# Mutating a minibinder against a Pyricularia ABM domain-containing protein

The target is an ABM domain-containing protein from Pyricularia.

Target sequence: MSTTKVKSQKCTFLVSCTLHHGKTDEYLAVMQRVIEYLSKEEPDFLHIEMMRAEDSPNKITYLEHWAKPVDAVLKTLSSHQQLGEYLKAIEPLLAEKRHVEFLQSFGGPWARTRDGNFSKM

Starting binder sequence: MSLKEKLKISKEIAKEAVKDKEAAEKLMGEIVKIMKANISIATMKEMVEFVEIGNKIEDLVSPEAKEAYKKVKQEIRNKLL

Predicted complex (target, then binder):
Amino acid sequence: MSTTKVKSQKCTFLVSCTLHHGKTDEYLAVMQRVIEYLSKEEPDFLHIEMMRAEDSPNKITYLEHWAKPVDAVLKTLSSHQQLGEYLKAIEPLLAEKRHVEFLQSFGGPWARTRDGNFSKM
Amino acid sequence: MSLKEKLKISKEIAKEAVKDKEAAEKLMGEIVKIMKANISIATMKEMVEFVEIGNKIEDLVSPEAKEAYKKVKQEIRNKLL
Repeated sequence: MSTTKVKSQKCTFLVSCTLHHGKTDEYLAVMQRVIEYLSKEEPDFLHIEMMRAEDSPNKITYLEHWAKPVDAVLKTLSSHQQLGEYLKAIEPLLAEKRHVEFLQSFGGPWARTRDGNFSKM
Repeated sequence: MSLKEKLKISKEIAKEAVKDKEAAEKLMGEIVKIMKANISIATMKEMVEFVEIGNKIEDLVSPEAKEAYKKVKQEIRNKLL
């Protein structure tokens, strides 16, 4: 009887956070470990790029892509006890709640990286 | 009653709630209350399981209950994403 909705098999988030002053280096060190862990453990974790506001070193934005829908990502992240420990380390560094925007990547011709070597910039 | 026992009971109730709007409305009110009271990093696995229940009944409940659910779901997402 109900109409079956087509679910996305991918998701993209844009996350904005504001850190307490002086906490950016500590935050990035923990996030580096998160990224290394997910890169090793989760093949559907496709991409992350972390950025800061040019004029506010404590304002961080990051973009990530997954090859699974949002609620599957949530289930995946909640299943890793080690990620819980990283999240506990991050929480006191945040001056306010994160803001998450859910996006659809167009892919294909609207995503391009010259030489494929963005991380060396 | 422990959070894990509340989750087990909610899963059992969900079997009927997916086909009964009154049961769905009551269950949604209860799981939103439980999630709001228990959101923490330590309980995130249980929170995600409550979200799985809420997603099954989300389209059966009143607009008011659906909005309350979406707000608490966003809080959980903000802690994990």

All structures here are computed, and every binding outcome is a prediction drawn from their interfaces, not a measurement.

## Step 1: threonine in place of Leu80

The starting design, our first running best, has no reliably modelled position on the target, so Leu80 in the binder's fourth helix has no assignable contacts. Threonine here is predicted to disfavor complex formation. The pose stays uncertain and offers no explanation. The leucine is kept.

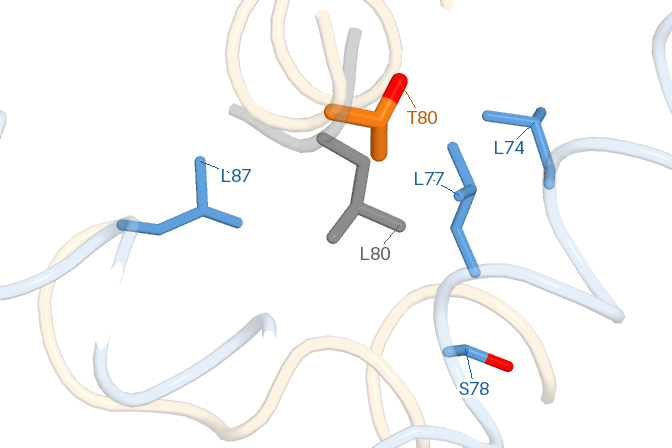
Threonine (new, orange) in place of Leu80 (old, gray), with target residues Leu74, Leu77, Ser78 and Leu87 in blue. Throughout, dashed lines are the polar contacts of just the one model drawn; the text follows the consensus of the predictions, so the two can differ.

## Step 2: glutamine in place of Val48

The binder's Val48, in the third helix, likewise has no known partner. For the glutamine variant, we'd expect weaker binding than the running best's. The side chain becomes longer and polar, but no trustworthy pose shows what it meets. Valine stays.

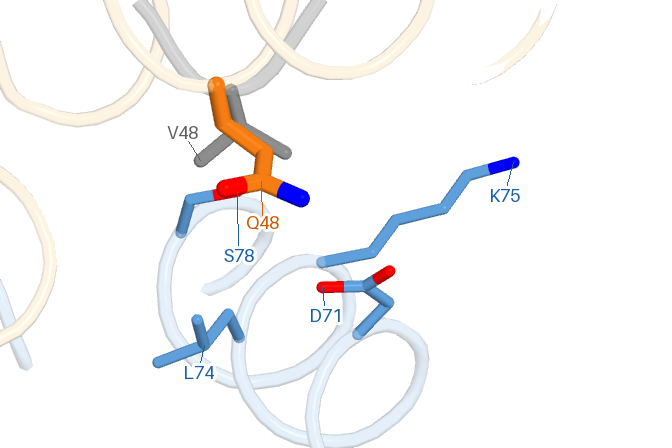
Glutamine in place of Val48, with target Asp71, Leu74, Lys75 and Ser78.

## Step 3: phenylalanine in place of Tyr69

This mutation removes a hydroxyl from the binder's fourth helix, where contacts are undetermined. The variant is predicted to bind about as well as the running best. Its placement is still unresolved, and tyrosine is retained.

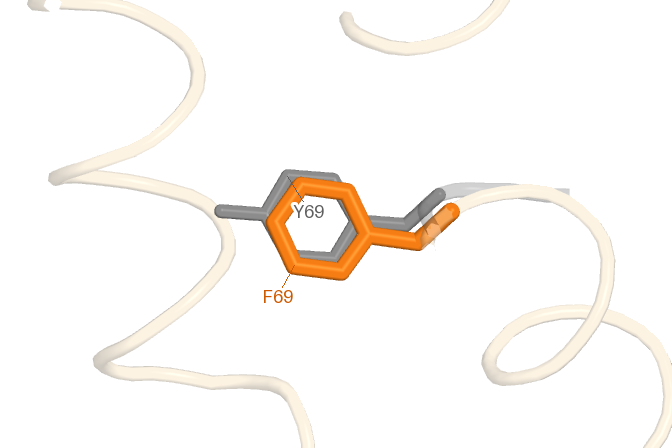
Phenylalanine in place of Tyr69, with no target residue near enough to draw.

## Step 4: leucine in place of Lys45

Lys45, in the binder's third helix, has no established contacts. Relative to the running best, leucine makes the modelled interaction weaker. A positive charge is lost, though without a dependable pose we cannot say whether that is the cause. Lysine remains.

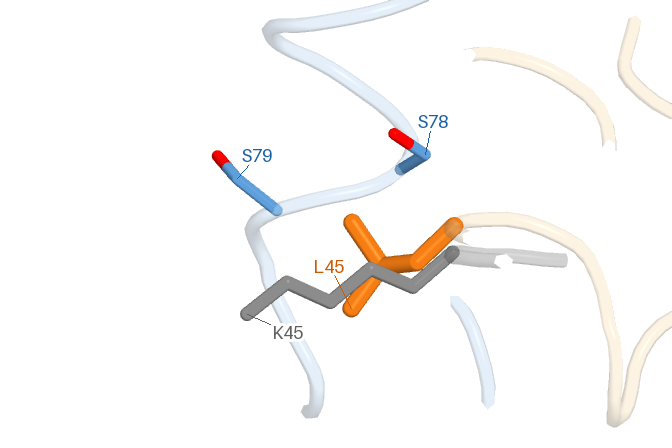
Leucine in place of Lys45, with target Ser78 and Ser79.

## Step 5: tyrosine in place of Lys79

The partners of Lys79, in the binder's fourth helix, are also unknown. Tyrosine seems to leave predicted complex formation essentially unaffected. The variant does show a hydrogen bond from the backbone of Tyr79 to target Arg98, but that bond makes no use of the new ring. The mutation is dropped.

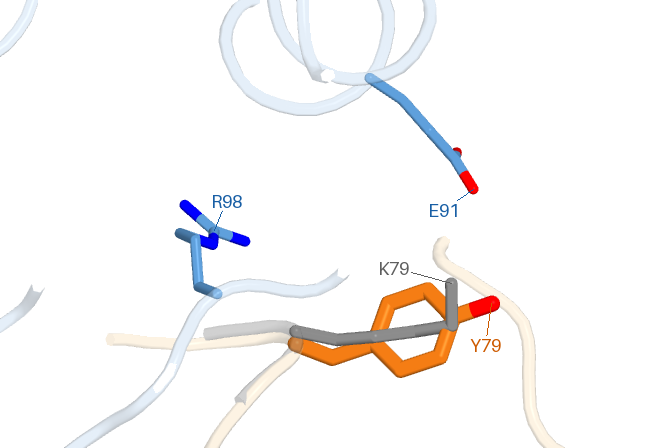
Tyrosine in place of Lys79, with target Glu91 and Arg98.

## Step 6: serine in place of Met44

Met44 lies in the binder's third helix, its contacts undefined. We'd expect the serine variant to bind more weakly than the running best. Serine offers far less nonpolar surface, which may matter, although the pose is too uncertain to tell. Methionine is kept.

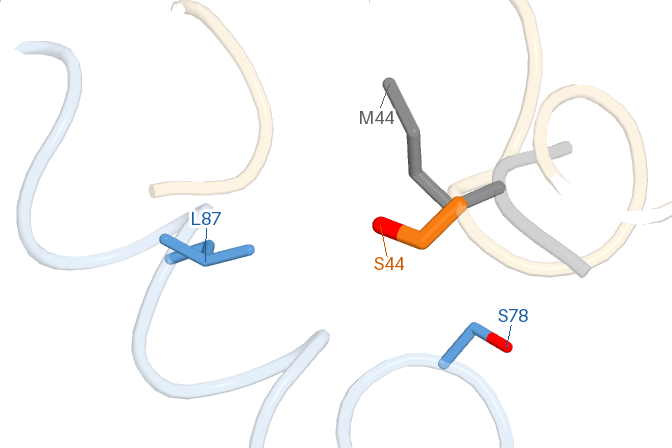
Serine in place of Met44, with target Ser78 and Leu87.

## Step 7: leucine in place of Glu52

This mutation removes a negative charge from the binder's third helix, at a position with no identifiable partner. With leucine, the interface is predicted to bind worse. No credible arrangement emerges to explain why, and glutamate stays.

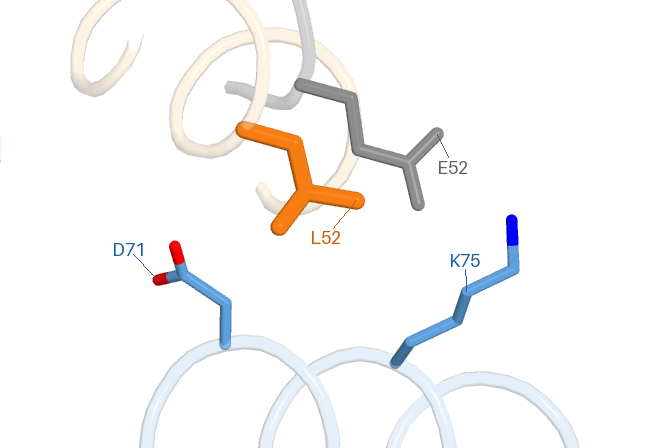
Leucine in place of Glu52, with target Asp71 and Lys75.

## Step 8: arginine in place of Leu81

Leu81 ends the binder chain, just beyond the fourth helix, and cannot be placed reliably against the target. Arginine makes the computed interaction weaker than the running best's. The position may prefer a hydrophobic group to a charge, but the docking remains unsettled. Leucine is retained.

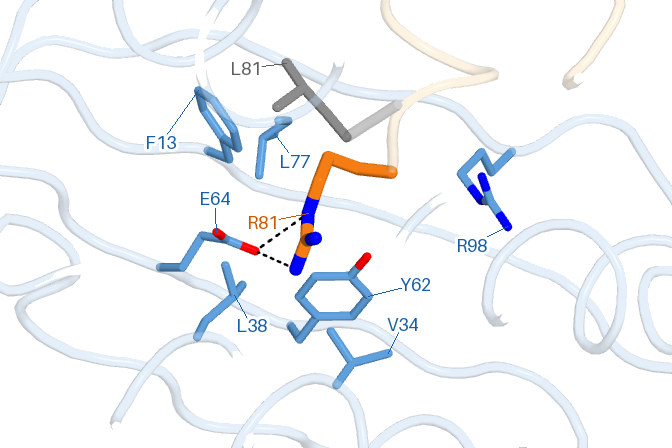
Arginine in place of Leu81, with target residues including Phe13, Tyr62, Glu64 and Arg98.

## Step 9: tyrosine in place of Asn78

Asn78, in the binder's fourth helix, has no contacts we can trust. Relative to the running best, tyrosine seems to disfavor complex formation in the prediction. The pose is again ambiguous, leaving the cause open. Asparagine remains.

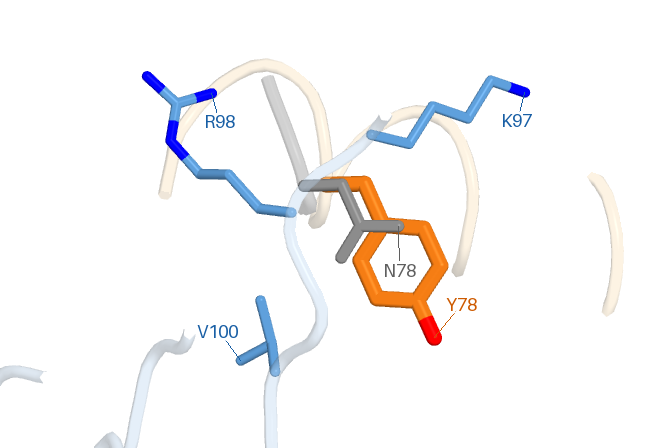
Tyrosine in place of Asn78, with target Lys97, Arg98 and Val100.

## Step 10: tyrosine in place of Arg77

The binder's neighboring Arg77 also lacks defined partners. For the tyrosine variant, we'd expect binding to be much stronger than the running best's.

A definite pose appears, with Tyr77 resting against target Val70, Leu74 and Phe102 and hydrogen bonding to target Asp71. Tyrosine plausibly suits this site because its ring covers a hydrophobic patch while its hydroxyl can satisfy the adjacent carboxylate. This variant becomes the running best.

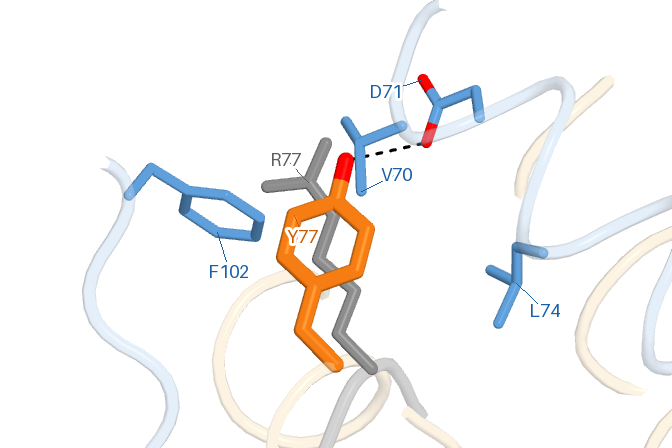
Tyrosine in place of Arg77, with target Val70, Asp71, Leu74 and Phe102.

## Step 11: valine in place of Ile41

Ile41 sits in the loop before the binder's third helix and makes no persistent contact with the target. The valine variant is predicted to bind much like the running best. Valine makes no lasting contact either, so shortening the side chain probably costs little in this pose. Isoleucine stays.

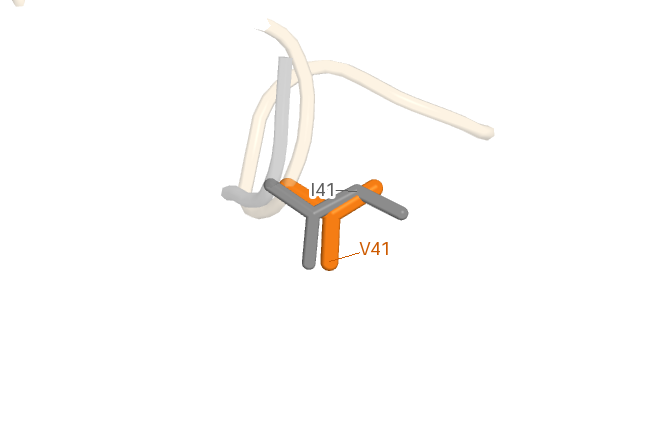
Valine in place of Ile41, with no target residue within drawing range.

## Step 12: leucine in place of Ala23

Ala23, in the binder's second helix, has no steady partner on the target. Relative to the running best, leucine makes the predicted interaction much stronger.

Leu23 does not engage the target either, but the interface shifts. The binder's Ile41 now packs against target Gly84, Leu87 and Lys88, while its Met44 loses target Leu87 and its Tyr77 loses target Leu74. The larger side chain may alter packing within the binder and so change how its surface is presented. Leu23 joins Tyr77 in the running best.

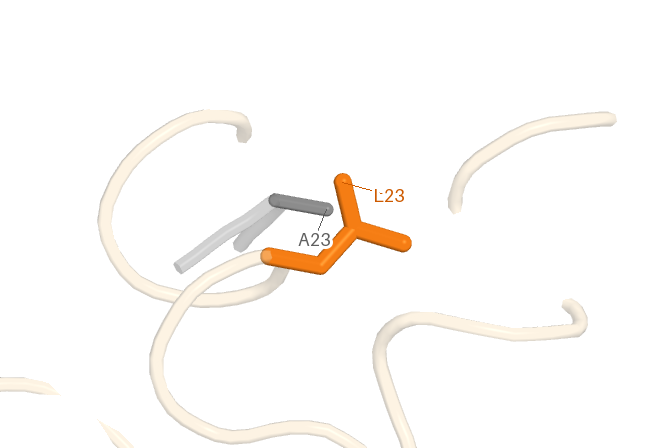
Leucine in place of Ala23, with no target residue close enough to show.

## Step 13: arginine in place of Tyr77

This mutation restores the binder's original residue while keeping Leu23. Tyr77 currently lies against target Val70 and Phe102 and hydrogen bonds to target Asp71. Arginine is predicted to strongly disfavor complex formation.

Arg77 touches target Val70, Leu74 and Phe102 and forms a salt bridge with Asp71. Despite this, and some new contacts at the binder's tail, its Met44 loses target Leu77 and Ser78, and its Lys45 loses Ser78. A rigid ring may seat the binder better than a flexible charged chain, even one that finds an opposite charge. Tyrosine is kept.

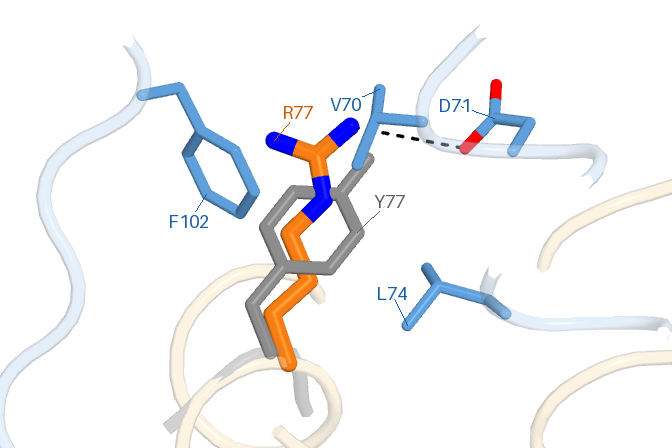
Arginine in place of Tyr77, with target Val70, Asp71, Leu74 and Phe102.

## Step 14: methionine in place of Asn78

The binder's Asn78 packs against target Arg98 and His99. Its backbone hydrogen bonds to target Arg98, and its side chain to the backbone of target Val100. For the methionine variant, we'd expect weaker binding than the running best's.

Met78 keeps the backbone bond and lies against target Lys97 and Arg98, but the bond to Val100 disappears. The binder's Leu81 also loses target Val70 and Val100, and new salt bridges elsewhere do not compensate. A compact amide probably fits this strand's backbone best, consistent with tyrosine's poorer result in step 9. Asparagine stays.

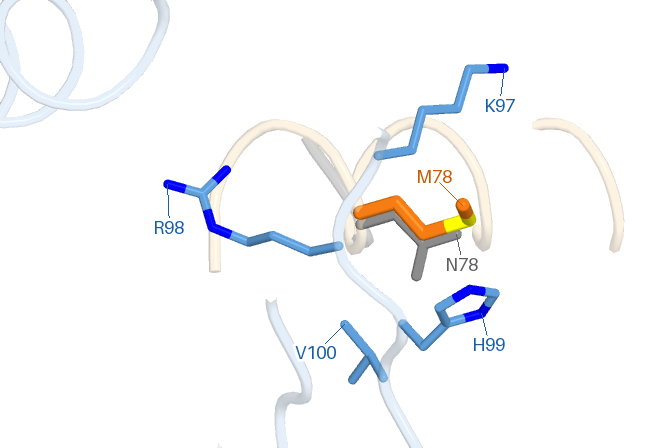
Methionine in place of Asn78, with target Lys97, Arg98, His99 and Val100.

## Step 15: tyrosine in place of Val51

Val51, in the binder's third helix, only grazes target Asp71. With tyrosine, the interface is predicted to bind about the same.

The ring packs against target Asp71 and Leu74, and further packing appears nearby, but the binder's Asn55 and Tyr77 both lose their hydrogen bonds to Asp71. The added packing and lost bonds may roughly cancel. Valine is retained.

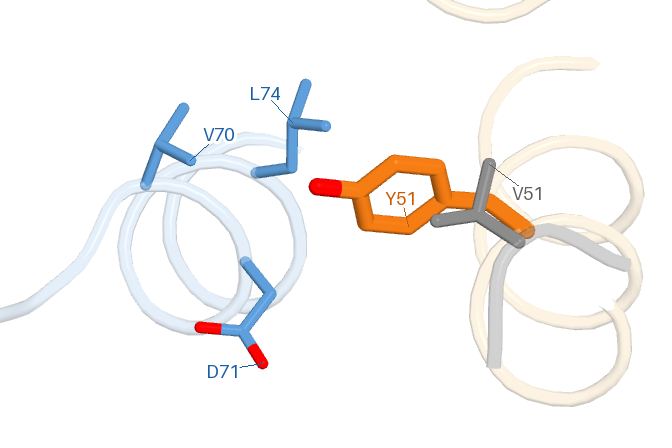
Tyrosine in place of Val51, with target Val70, Asp71 and Leu74.

## Step 16: serine in place of Leu80

The binder's Leu80 makes only glancing contact with target Leu74, Leu77, Leu87 and Arg98. Relative to the running best, serine makes the modelled interaction much weaker.

Ser80 brushes the same residues, so its direct contacts do not explain the drop. Elsewhere, amid some gains, the binder's Met44 loses target Leu77 and its Leu81 loses target Val70. A small polar group may poorly fill this largely hydrophobic space, which would also fit threonine's result in step 1. Leucine remains.

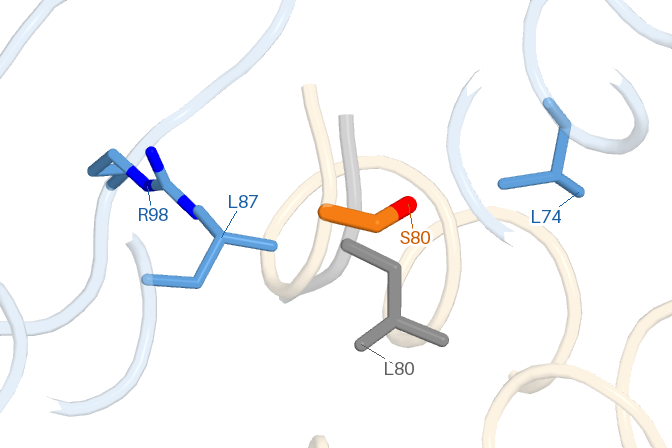
Serine in place of Leu80, with target Leu74, Leu87 and Arg98.

## Step 17: lysine in place of Ile41

In the running best, the binder's Ile41 rests on target Gly84, Leu87 and Lys88. Lysine seems to strongly disfavor the predicted complex.

Lys41 finds no lasting partner, and the binder shifts, losing contacts that include the salt bridge between its Lys79 and target Glu91. A positive charge is probably a poor match for a patch formed by a leucine and another lysine. Isoleucine is kept.

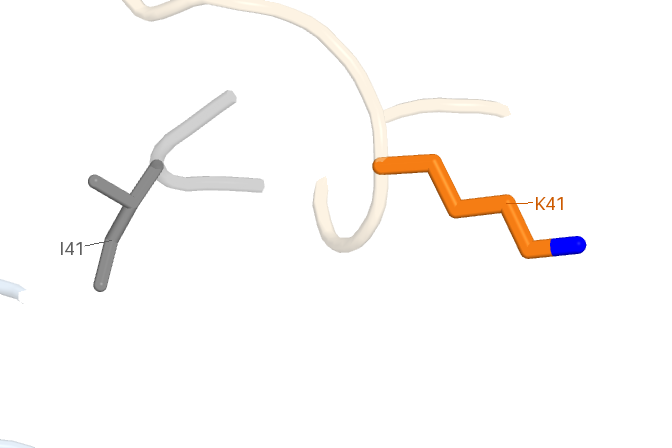
Lysine in place of Ile41, with the old binder laid onto the new pose and no target residue near enough to draw.

## Step 18: valine in place of Ile41

The mutation from step 11 now meets a binder carrying Leu23, whose Ile41 touches target Gly84, Leu87 and Lys88. We'd expect this variant to bind much more weakly than the running best.

Val41 fails to hold the patch, and the binder's Lys45 and Leu81 lose target Ser78 and Val70, respectively. Since valine is uncharged, the position appears to need isoleucine's reach as well as nonpolar character. A mutation that is neutral in one background can thus be costly once the residue joins the interface. Isoleucine stays.

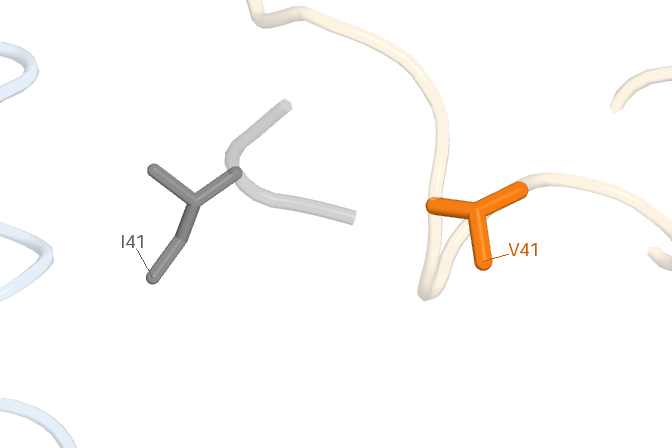
Valine in place of Ile41, with the old binder overlaid on the new pose and no target residue in drawing range.

## Step 19: methionine in place of Leu80

The binder's Leu80 lightly touches target Leu74, Leu77, Leu87 and Arg98. For the methionine variant, the interface is predicted to bind worse than the running best's.

Met80 skims the same residues, but the binder's Ile41 leaves its patch, and contacts gained elsewhere do not make up for it. Methionine costs less than serine, suggesting that hydrophobic bulk helps, while leucine's branched shape may position the binder better. Leucine is retained.

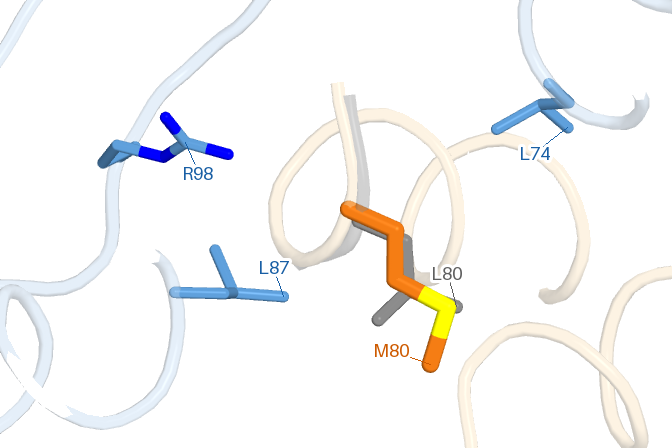
Methionine in place of Leu80, with target Leu74, Leu87 and Arg98.

## The resulting design

The best design overall carries leucine in place of Ala23 and tyrosine in place of Arg77. It has a confidently modelled interface and is predicted to bind far better than the start.

Final binder sequence: MSLKEKLKISKEIAKEAVKDKELAEKLMGEIVKIMKANISIATMKEMVEFVEIGNKIEDLVSPEAKEAYKKVKQEIYNKLL

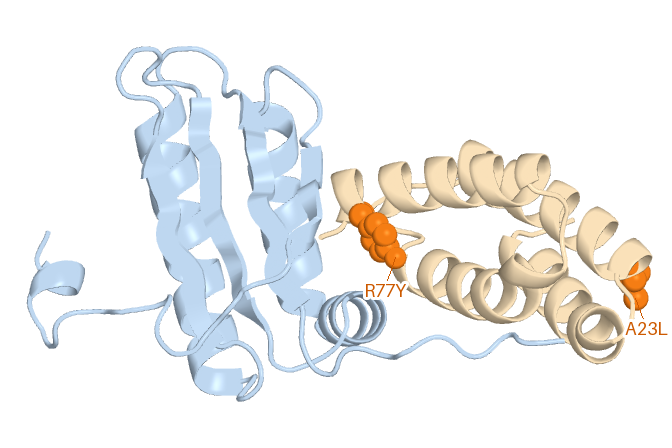
The whole final complex, with the target pale blue, the binder pale orange and the side chains that differ from the start as orange spheres.

## What the target wants from a binder

The predictions favor hydrophobic cover for the target's helices and neighboring strands, edged with well-placed polar groups. The binder's Tyr77 supplies both, with a ring against target Val70 and Phe102 and a hydrogen bond to Asp71. Its Leu81 packs against target Phe13, Val70, Leu74, Val100 and Phe102, while Met44, Lys45 and Val48 cover the stretch from target Leu74 to Ser78. At binder position 41, the predictions favor isoleucine to reach target Gly84, Leu87 and Lys88. They also favor leucine at binder positions 23 and 80, probably for indirect support.

Among polar contacts, the binder's Asn78 and Gln74 hydrogen bond to the backbone of target Val100, and its Asn55 to target Asp71. Binder Glu52, Glu58 and Lys79 pair with target Lys75, Lys5 and Glu91, respectively. Binder Lys66 lies near the like-charged target Lys5, a possible liability that goes untested.

The predictions argue against arginine at binder position 77, bulkier replacements for Asn78, a shorter or charged residue at 41, and small polar residues or methionine at 80. The unfavorable mutations at 44, 45, 48, 52 and 81 are weaker evidence, since they come from designs with uncertain poses. Throughout, a new contact is worth judging by what happens to the rest of the interface.